# Editing a minibinder against 5-formyltetrahydrofolate cyclo-ligase

The target was 5-formyltetrahydrofolate cyclo-ligase from Candidatus Cryptobacteroides sp.

Target sequence: MCREYSVSEAKRAIRARIRTLREASVGCDSSPVVRRIRELDLWKQASTVLLYHPLKGEVDLGALFRSPGKRIALPLVEGDDLLLKEYVPGTLVRGYAGIMEPPVSAPDIEPSEIDFAIIPGVAFDPMCHRLGRGRGFYDRLLTGLQCPLAGVAYSWQMVEAVPTDPWDISLDLVVTDSDCYSVR

Starting binder: MNEELQRELGFTANEVKLFGKAVIKSGKKFSEFLESGNTDPKQYQYLRDEHILAVELYAAGVKIYNERKNQ

Folding the sequences together gives this model.
Amino acid sequence: MCREYSVSEAKRAIRARIRTLREASVGCDSSPVVRRIRELDLWKQASTVLLYHPLKGEVDLGALFRSPGKRIALPLVEGDDLLLKEYVPGTLVRGYAGIMEPPVSAPDIEPSEIDFAIIPGVAFDPMCHRLGRGRGFYDRLLTGLQCPLAGVAYSWQMVEAVPTDPWDISLDLVVTDSDCYSVR
Amino acid sequence: MNEELQRELGFTANEVKLFGKAVIKSGKKFSEFLESGNTDPKQYQYLRDEHILAVELYAAGVKIYNERKNQ
């Protein structure tokens, strides 16, 4: 039986599903995700962690931003890529496409300094595949990292199988409000 | 909407329930927009398309979930 759709069509279909579910989901509690992250040895052992400032409907990791003994890196959009900047409390600005970002003046962090990266996505599957928004920002950034990669999501962002292209980055684990998935 | 693609992706019982809630919520948002007197064409199109998509996903979800359950 011939397949009548492409990987791109399947990705668009999942993004549409998740967008629909996000608009119906209100008051999602991020605290179970934060709690699960704090319990990870990967988190406990990391000195420099890549986090993100959440968009509407993403897991809010704000409780982790001021973790004692940790240096927090946040992405800054520059052209088609993400640069890594140190998070300094109270200094985020509205940047490209309305995304909250560190200022250009924030201290640089080199990708090689990141010990553990925690990133958002549109959808994930139990094999730790990630579906992003389709702009490639994280895929390019993550290719340059040599640390463990974790996705974070609400349980309604988990799908049975994320369609993948050869250049898509797979993660080491996904943490949700109800479960933790690991392939390594 | 590509029904064969949606069948391959599948639907859980919880997803069907959530899409049902999405139909109600998107319908209410669209109705409130129409009653507000706001005529912004971008917001009109967004809210209308959101509601239509929710309706299509719910209908597909019910159909596909029931087919899968009966196999």

Nothing was measured experimentally; all structures and binding effects were computational predictions.

## Leucine in place of Phe19, isoleucine in place of Leu53

The predicted affinity of this candidate, set against the starting design, came out ahead. Binder Phe19 had rested against target Arg17, Thr20 and Leu21, whereas the smaller leucine kept only Leu21. Binder position 53 traded packing with target Ala16 for a light touch on Thr20. Binder Leu18 also lost target Leu21, and binder Lys29 lost its salt bridge to target Glu23.

These losses did not explain the gain, and neither edit was tested alone. Both were carried forward into the template, the best design so far.

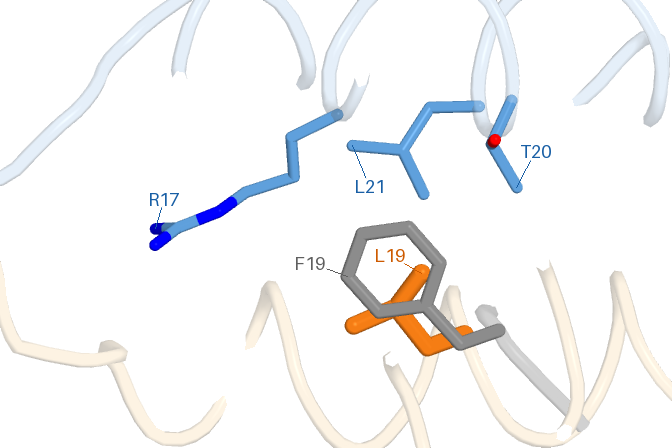
Leucine in place of binder Phe19, with the old side chain gray, the new one orange and target Arg17, Thr20 and Leu21 blue. Dashes in these pictures mark polar contacts in a single prediction; the description keeps to bonds found in a majority of the models.

## Aspartate in place of Asn2, arginine in place of Glu50

The prediction suggested that this pair might make the binder far less potent at binding than the template. Binder Asn2 had made no steady contact, and Glu50 had sat near the like charge of target Glu23. Reversing that charge looked reasonable, but the candidate could not be placed reliably on the target, leaving no contacts to explain the drop. The template stood.

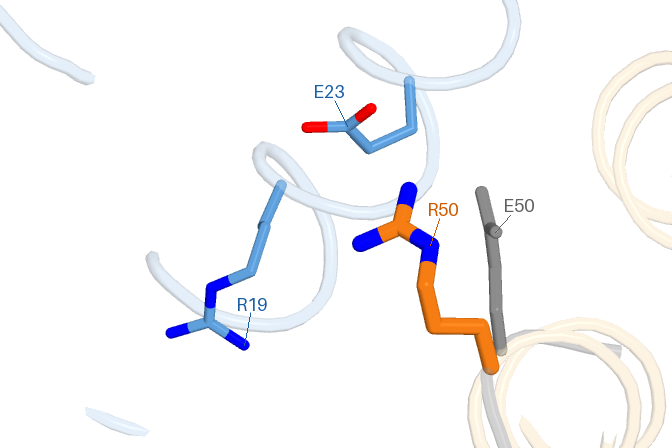
Arginine in place of binder Glu50, laid onto the earlier pose near target Arg19 and Glu23.

## Valine in place of Lys25, arginine in place of Glu50

With the template as the baseline, these edits raised predicted affinity. Binder Lys25 had lain against target Ala24 and hydrogen-bonded to its backbone; valine only grazed Glu23 and Ala24. Binder Arg50 formed a salt bridge with target Glu23, hydrogen-bonded to Thr20 and leaned on Arg19 despite their shared charge.

Turning repulsion into attraction plausibly helped, but arginine had also been in the previous candidate, so the credit belonged to the pair. Both edits entered the template.

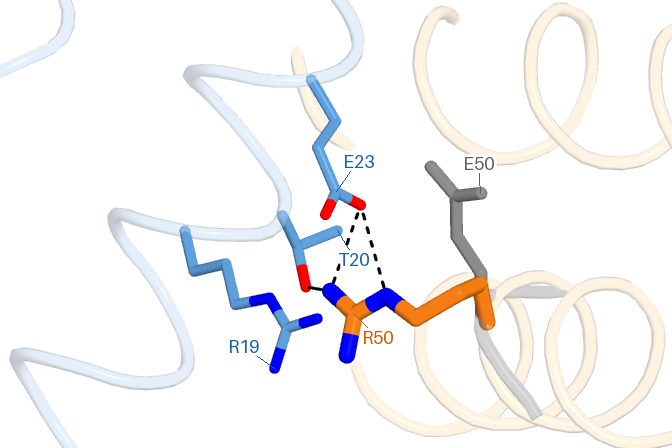
Arginine in place of binder Glu50, with target Arg19, Thr20 and Glu23.

## Isoleucine in place of Glu8, asparagine in place of Ala22

With these edits included, the binder was expected to underperform the template by a wide margin. Binder Glu8, in the first helix, had rested on target Tyr5, while Ala22, in the second, had brushed target Thr20 and Ala24. No dependable arrangement emerged for the new complex. Both replacements are poorer helix formers than the originals, which may have mattered. Neither was kept.

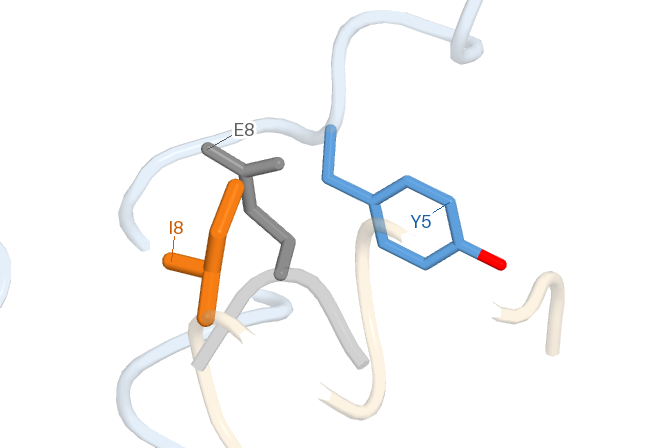
Isoleucine in place of binder Glu8, with target Tyr5.

## Valine in place of Glu8, glycine in place of Ala54

Owing to these edits, the modelled complex weakened sharply. In the template, binder Glu8 met target Tyr5 and binder Ala54 lightly touched target Thr20; the candidate's placement was too uncertain to read. Beta-branched valine and flexible glycine could each have destabilized a helix, though their effects were not separated. Both were dropped.

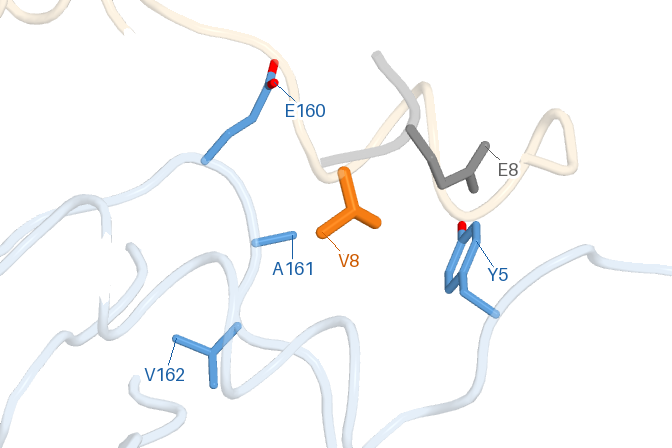
Valine in place of binder Glu8, overlaid on the earlier pose with target Tyr5, Glu160, Ala161 and Val162.

## Aspartate in place of Phe11, lysine in place of Asn14

This candidate versus the template: the candidate was predicted to bind far more weakly. Binder Phe11 had lain against target Arg17, and binder Asn14 had skimmed target Ser155 and Trp156. The binder now sat differently, with Asp11 hydrogen-bonding to target Ser8 and forming a salt bridge with target Arg12, while Lys14 found no steady partner.

An aromatic ring can cover an arginine side chain in a way aspartate cannot, and the new polar contacts apparently did not make up for the original arrangement. The template was unchanged.

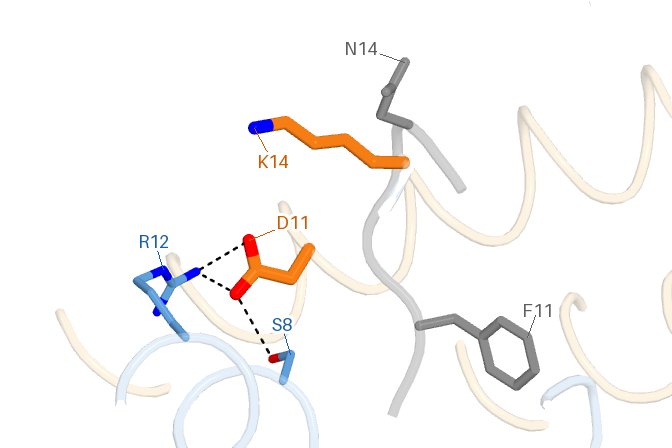
Aspartate in place of binder Phe11 and lysine in place of Asn14, with the old binder laid onto the new pose near target Ser8 and Arg12.

## Isoleucine in place of Leu9, lysine in place of Glu15

Set against the template, this candidate's computed affinity came out far behind. Binder Leu9 had nestled against target Ile14. Binder Glu15 had contacted target Val159 and Arg17, forming a salt bridge with the latter. Lysine would put a positive charge beside that arginine, a likely cost, but no trustworthy pose confirmed it and the isoleucine may have contributed. Neither edit was retained.

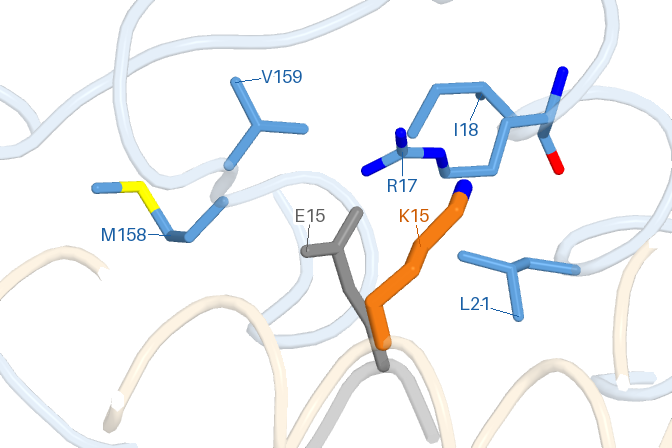
Lysine in place of binder Glu15, laid onto the earlier pose among target Arg17, Ile18, Leu21, Met158 and Val159.

## Isoleucine in place of Leu18, glutamate in place of Arg50

These edits were predicted to leave the binder about as potent at binding as the template. Binder Leu18 had contacted target Trp156, and isoleucine reached Leu21 as well. Restoring binder Glu50 gave up the arginine's contacts and brought back the like charge near target Glu23, although binder Lys29 regained its salt bridge to that residue.

Gains and losses may have cancelled, or Arg50 may have mattered less than its contacts suggested. The template kept Leu18 and Arg50.

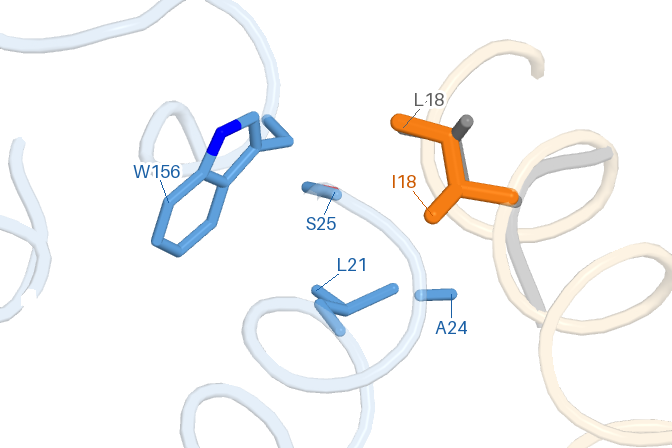
Isoleucine in place of binder Leu18, with target Leu21, Ala24, Ser25 and Trp156.

## Aspartate in place of Asn2

On its own, this edit kept predicted affinity near the template's baseline. Where binder Asn2 had lacked a steady partner, aspartate formed a salt bridge with target Arg3, and binder Leu5 gained a backbone hydrogen bond to target Tyr5. Contacts between chain ends may add little because those segments tend to be mobile and solvated.

The edit was not adopted. Its neutrality here suggested that the earlier drop with Asp2 and Arg50 depended on the surrounding sequence.

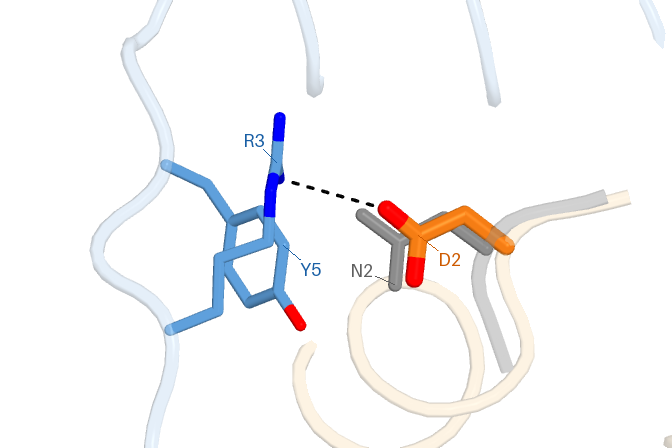
Aspartate in place of binder Asn2, with target Arg3 and Tyr5.

## Isoleucine in place of Ala22

As long as it carried this edit, the binder was expected to fall far short of the template. Binder Ala22 had only just reached target Thr20 and Ala24, and with isoleucine no convincing docked structure emerged. The position probably had little spare room, which also fitted the earlier candidate carrying asparagine there. A light contact need not mean a cavity waiting to be filled. Alanine stayed.

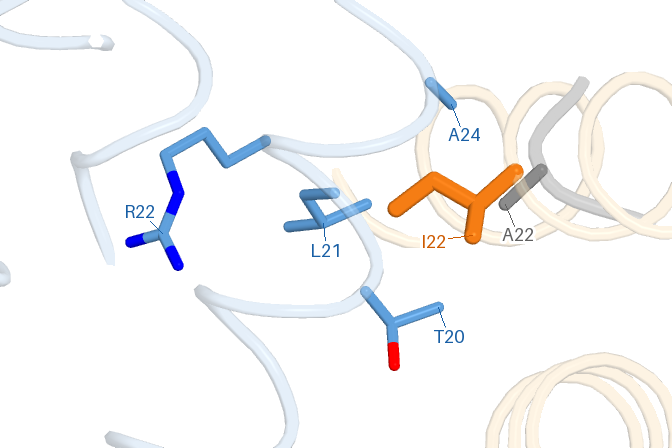
Isoleucine in place of binder Ala22, overlaid on the earlier pose beside target Thr20, Leu21, Arg22 and Ala24.

## Valine in place of Leu18

Owing to this single edit, the modelled complex strengthened relative to the template. Binder Leu18 had met target Trp156, while valine lay against both Trp156 and Leu21, joining two hydrophobic side chains from different helices.

Isoleucine had reached the same residues without a net gain, but alongside the edit at position 50. Valine's smaller size may have fitted better, or that second edit may have masked a similar benefit. Val18 joined the template.

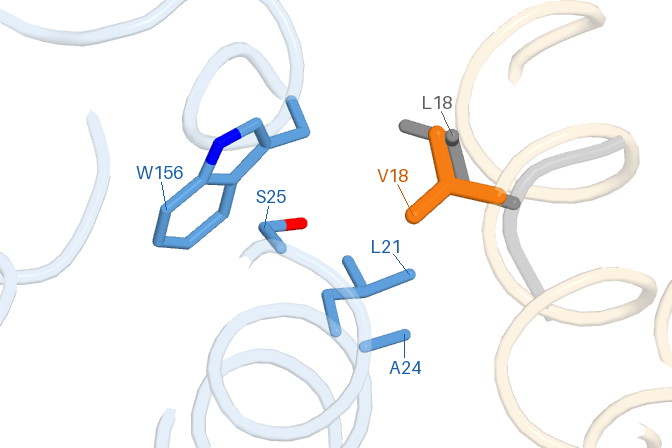
Valine in place of binder Leu18, with target Leu21, Ala24, Ser25 and Trp156.

## Phenylalanine in place of Glu4, valine in place of Asn14

Compared with the template, this candidate bound much more weakly in the prediction. Both positions turned glancing contacts into fuller packing, binder Phe4 with target Tyr5 and binder Val14 with target Trp156. However, binder Glu15 lost its packing against target Arg17 and Val159. The added hydrophobic contacts may have come at the expense of a more valuable fit around Arg17. Neither edit went forward.

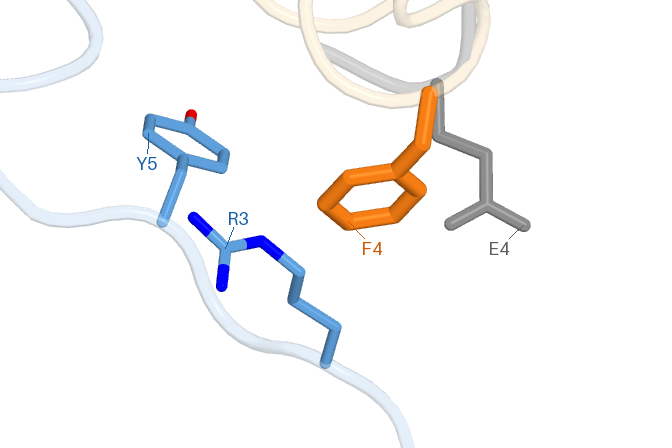
Phenylalanine in place of binder Glu4, with target Arg3 and Tyr5.

## Leucine in place of Phe11, serine in place of Glu15

The predicted affinity of this candidate came out far behind the template's. Both original binder residues had engaged target Arg17, and Glu15 had also touched target Val159. Leucine lacks the aromatic face, and serine lacks glutamate's reach and charge. A poorer hold on Arg17 was therefore a plausible cause, though the new binding geometry remained unresolved. Both edits were discarded.

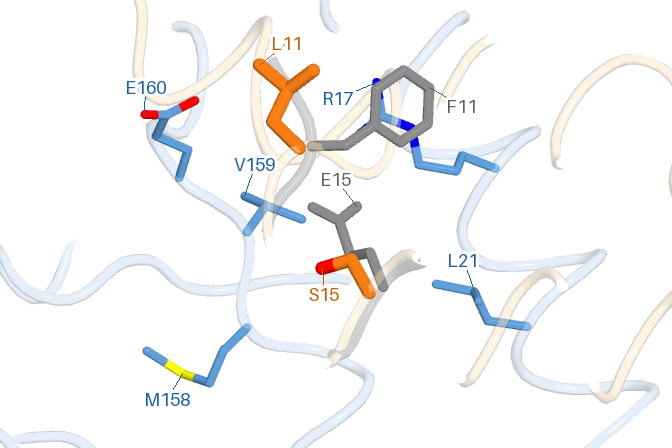
Serine in place of binder Glu15 and leucine in place of Phe11, laid onto the earlier pose with target Arg17, Leu21, Met158, Val159 and Glu160.

## Leucine in place of Asn14

By prediction, this edit might leave the binder roughly as potent at binding as the template. Binder Asn14 had brushed target Ser155 and Trp156, and leucine settled more fully against both. Meanwhile binder Val18 lost Trp156, so the two positions may simply have traded the same surface. The template kept asparagine.

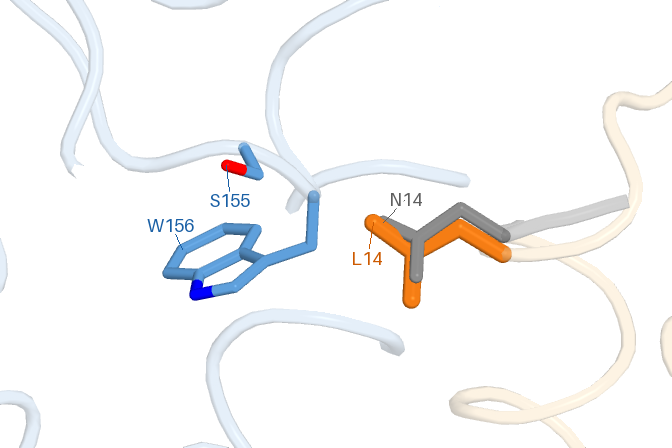
Leucine in place of binder Asn14, with target Ser155 and Trp156.

## Leucine in place of Gln6, isoleucine in place of Leu19

With the template as the baseline, these edits greatly lowered computed affinity. Binder Gln6 had hydrogen-bonded to target Arg17, which leucine's side chain cannot do. Binder Leu19 had rested on target Leu21, where different branching could have disturbed the fit. Without a reliable pose or single edits, the cause remained uncertain, and neither edit was kept.

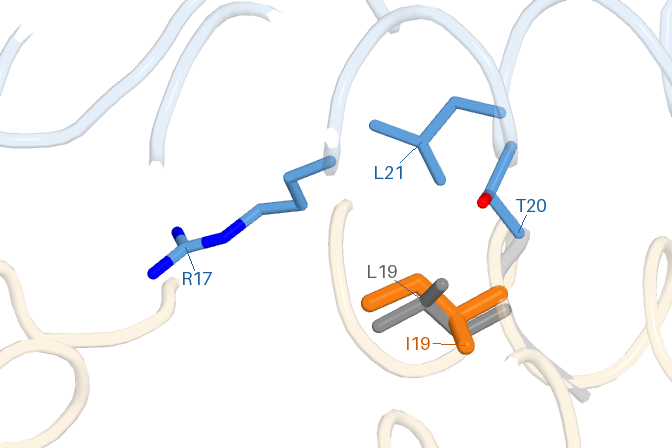
Isoleucine in place of binder Leu19, overlaid on the earlier pose with target Arg17, Thr20 and Leu21.

## The best design and what this target wants

The best design was the candidate that introduced valine in place of Leu18. It also carried leucine in place of Phe19, valine in place of Lys25, arginine in place of Glu50 and isoleucine in place of Leu53. Its predicted binding was far better than the starting design's, and its interface was modelled with confidence.

Final binder: MNEELQRELGFTANEVKVLGKAVIVSGKKFSEFLESGNTDPKQYQYLRDRHIIAVELYAAGVKIYNERKNQ

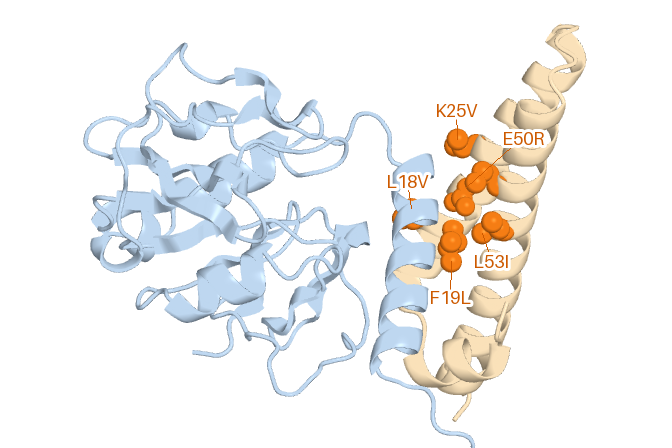
The whole final complex, with the target pale blue, the binder pale orange and side chains that differ from the start as orange spheres.

The predictions favored a binder that surrounded target Arg17, using hydrogen bonds from Gln6 and the Gly10 backbone, an aromatic ring at 11, an acidic side chain at 15 and hydrophobic Leu57. Binder Leu5 and Leu9 covered target Tyr5, Ala10, Ala13 and Ile14. Binder Thr12 and Arg68 engaged the target loop around Glu160, and binder Tyr46 hydrogen-bonded to target Arg19, although those three binder positions were never varied.

Near target Leu21 and Trp156, the predictions favored compact aliphatic side chains, most clearly binder Val18, with Leu19 supported only alongside Ile53. Binder Arg50 facing target Glu23 was favored in combination with Val25.

They disfavored enlarging binder Ala22, paired edits that removed a partner of target Arg17, and pairs that put a beta-branched residue at binder position 8. Extra contacts at binder positions 2, 4 and 14 brought no predicted gain in the candidates tried.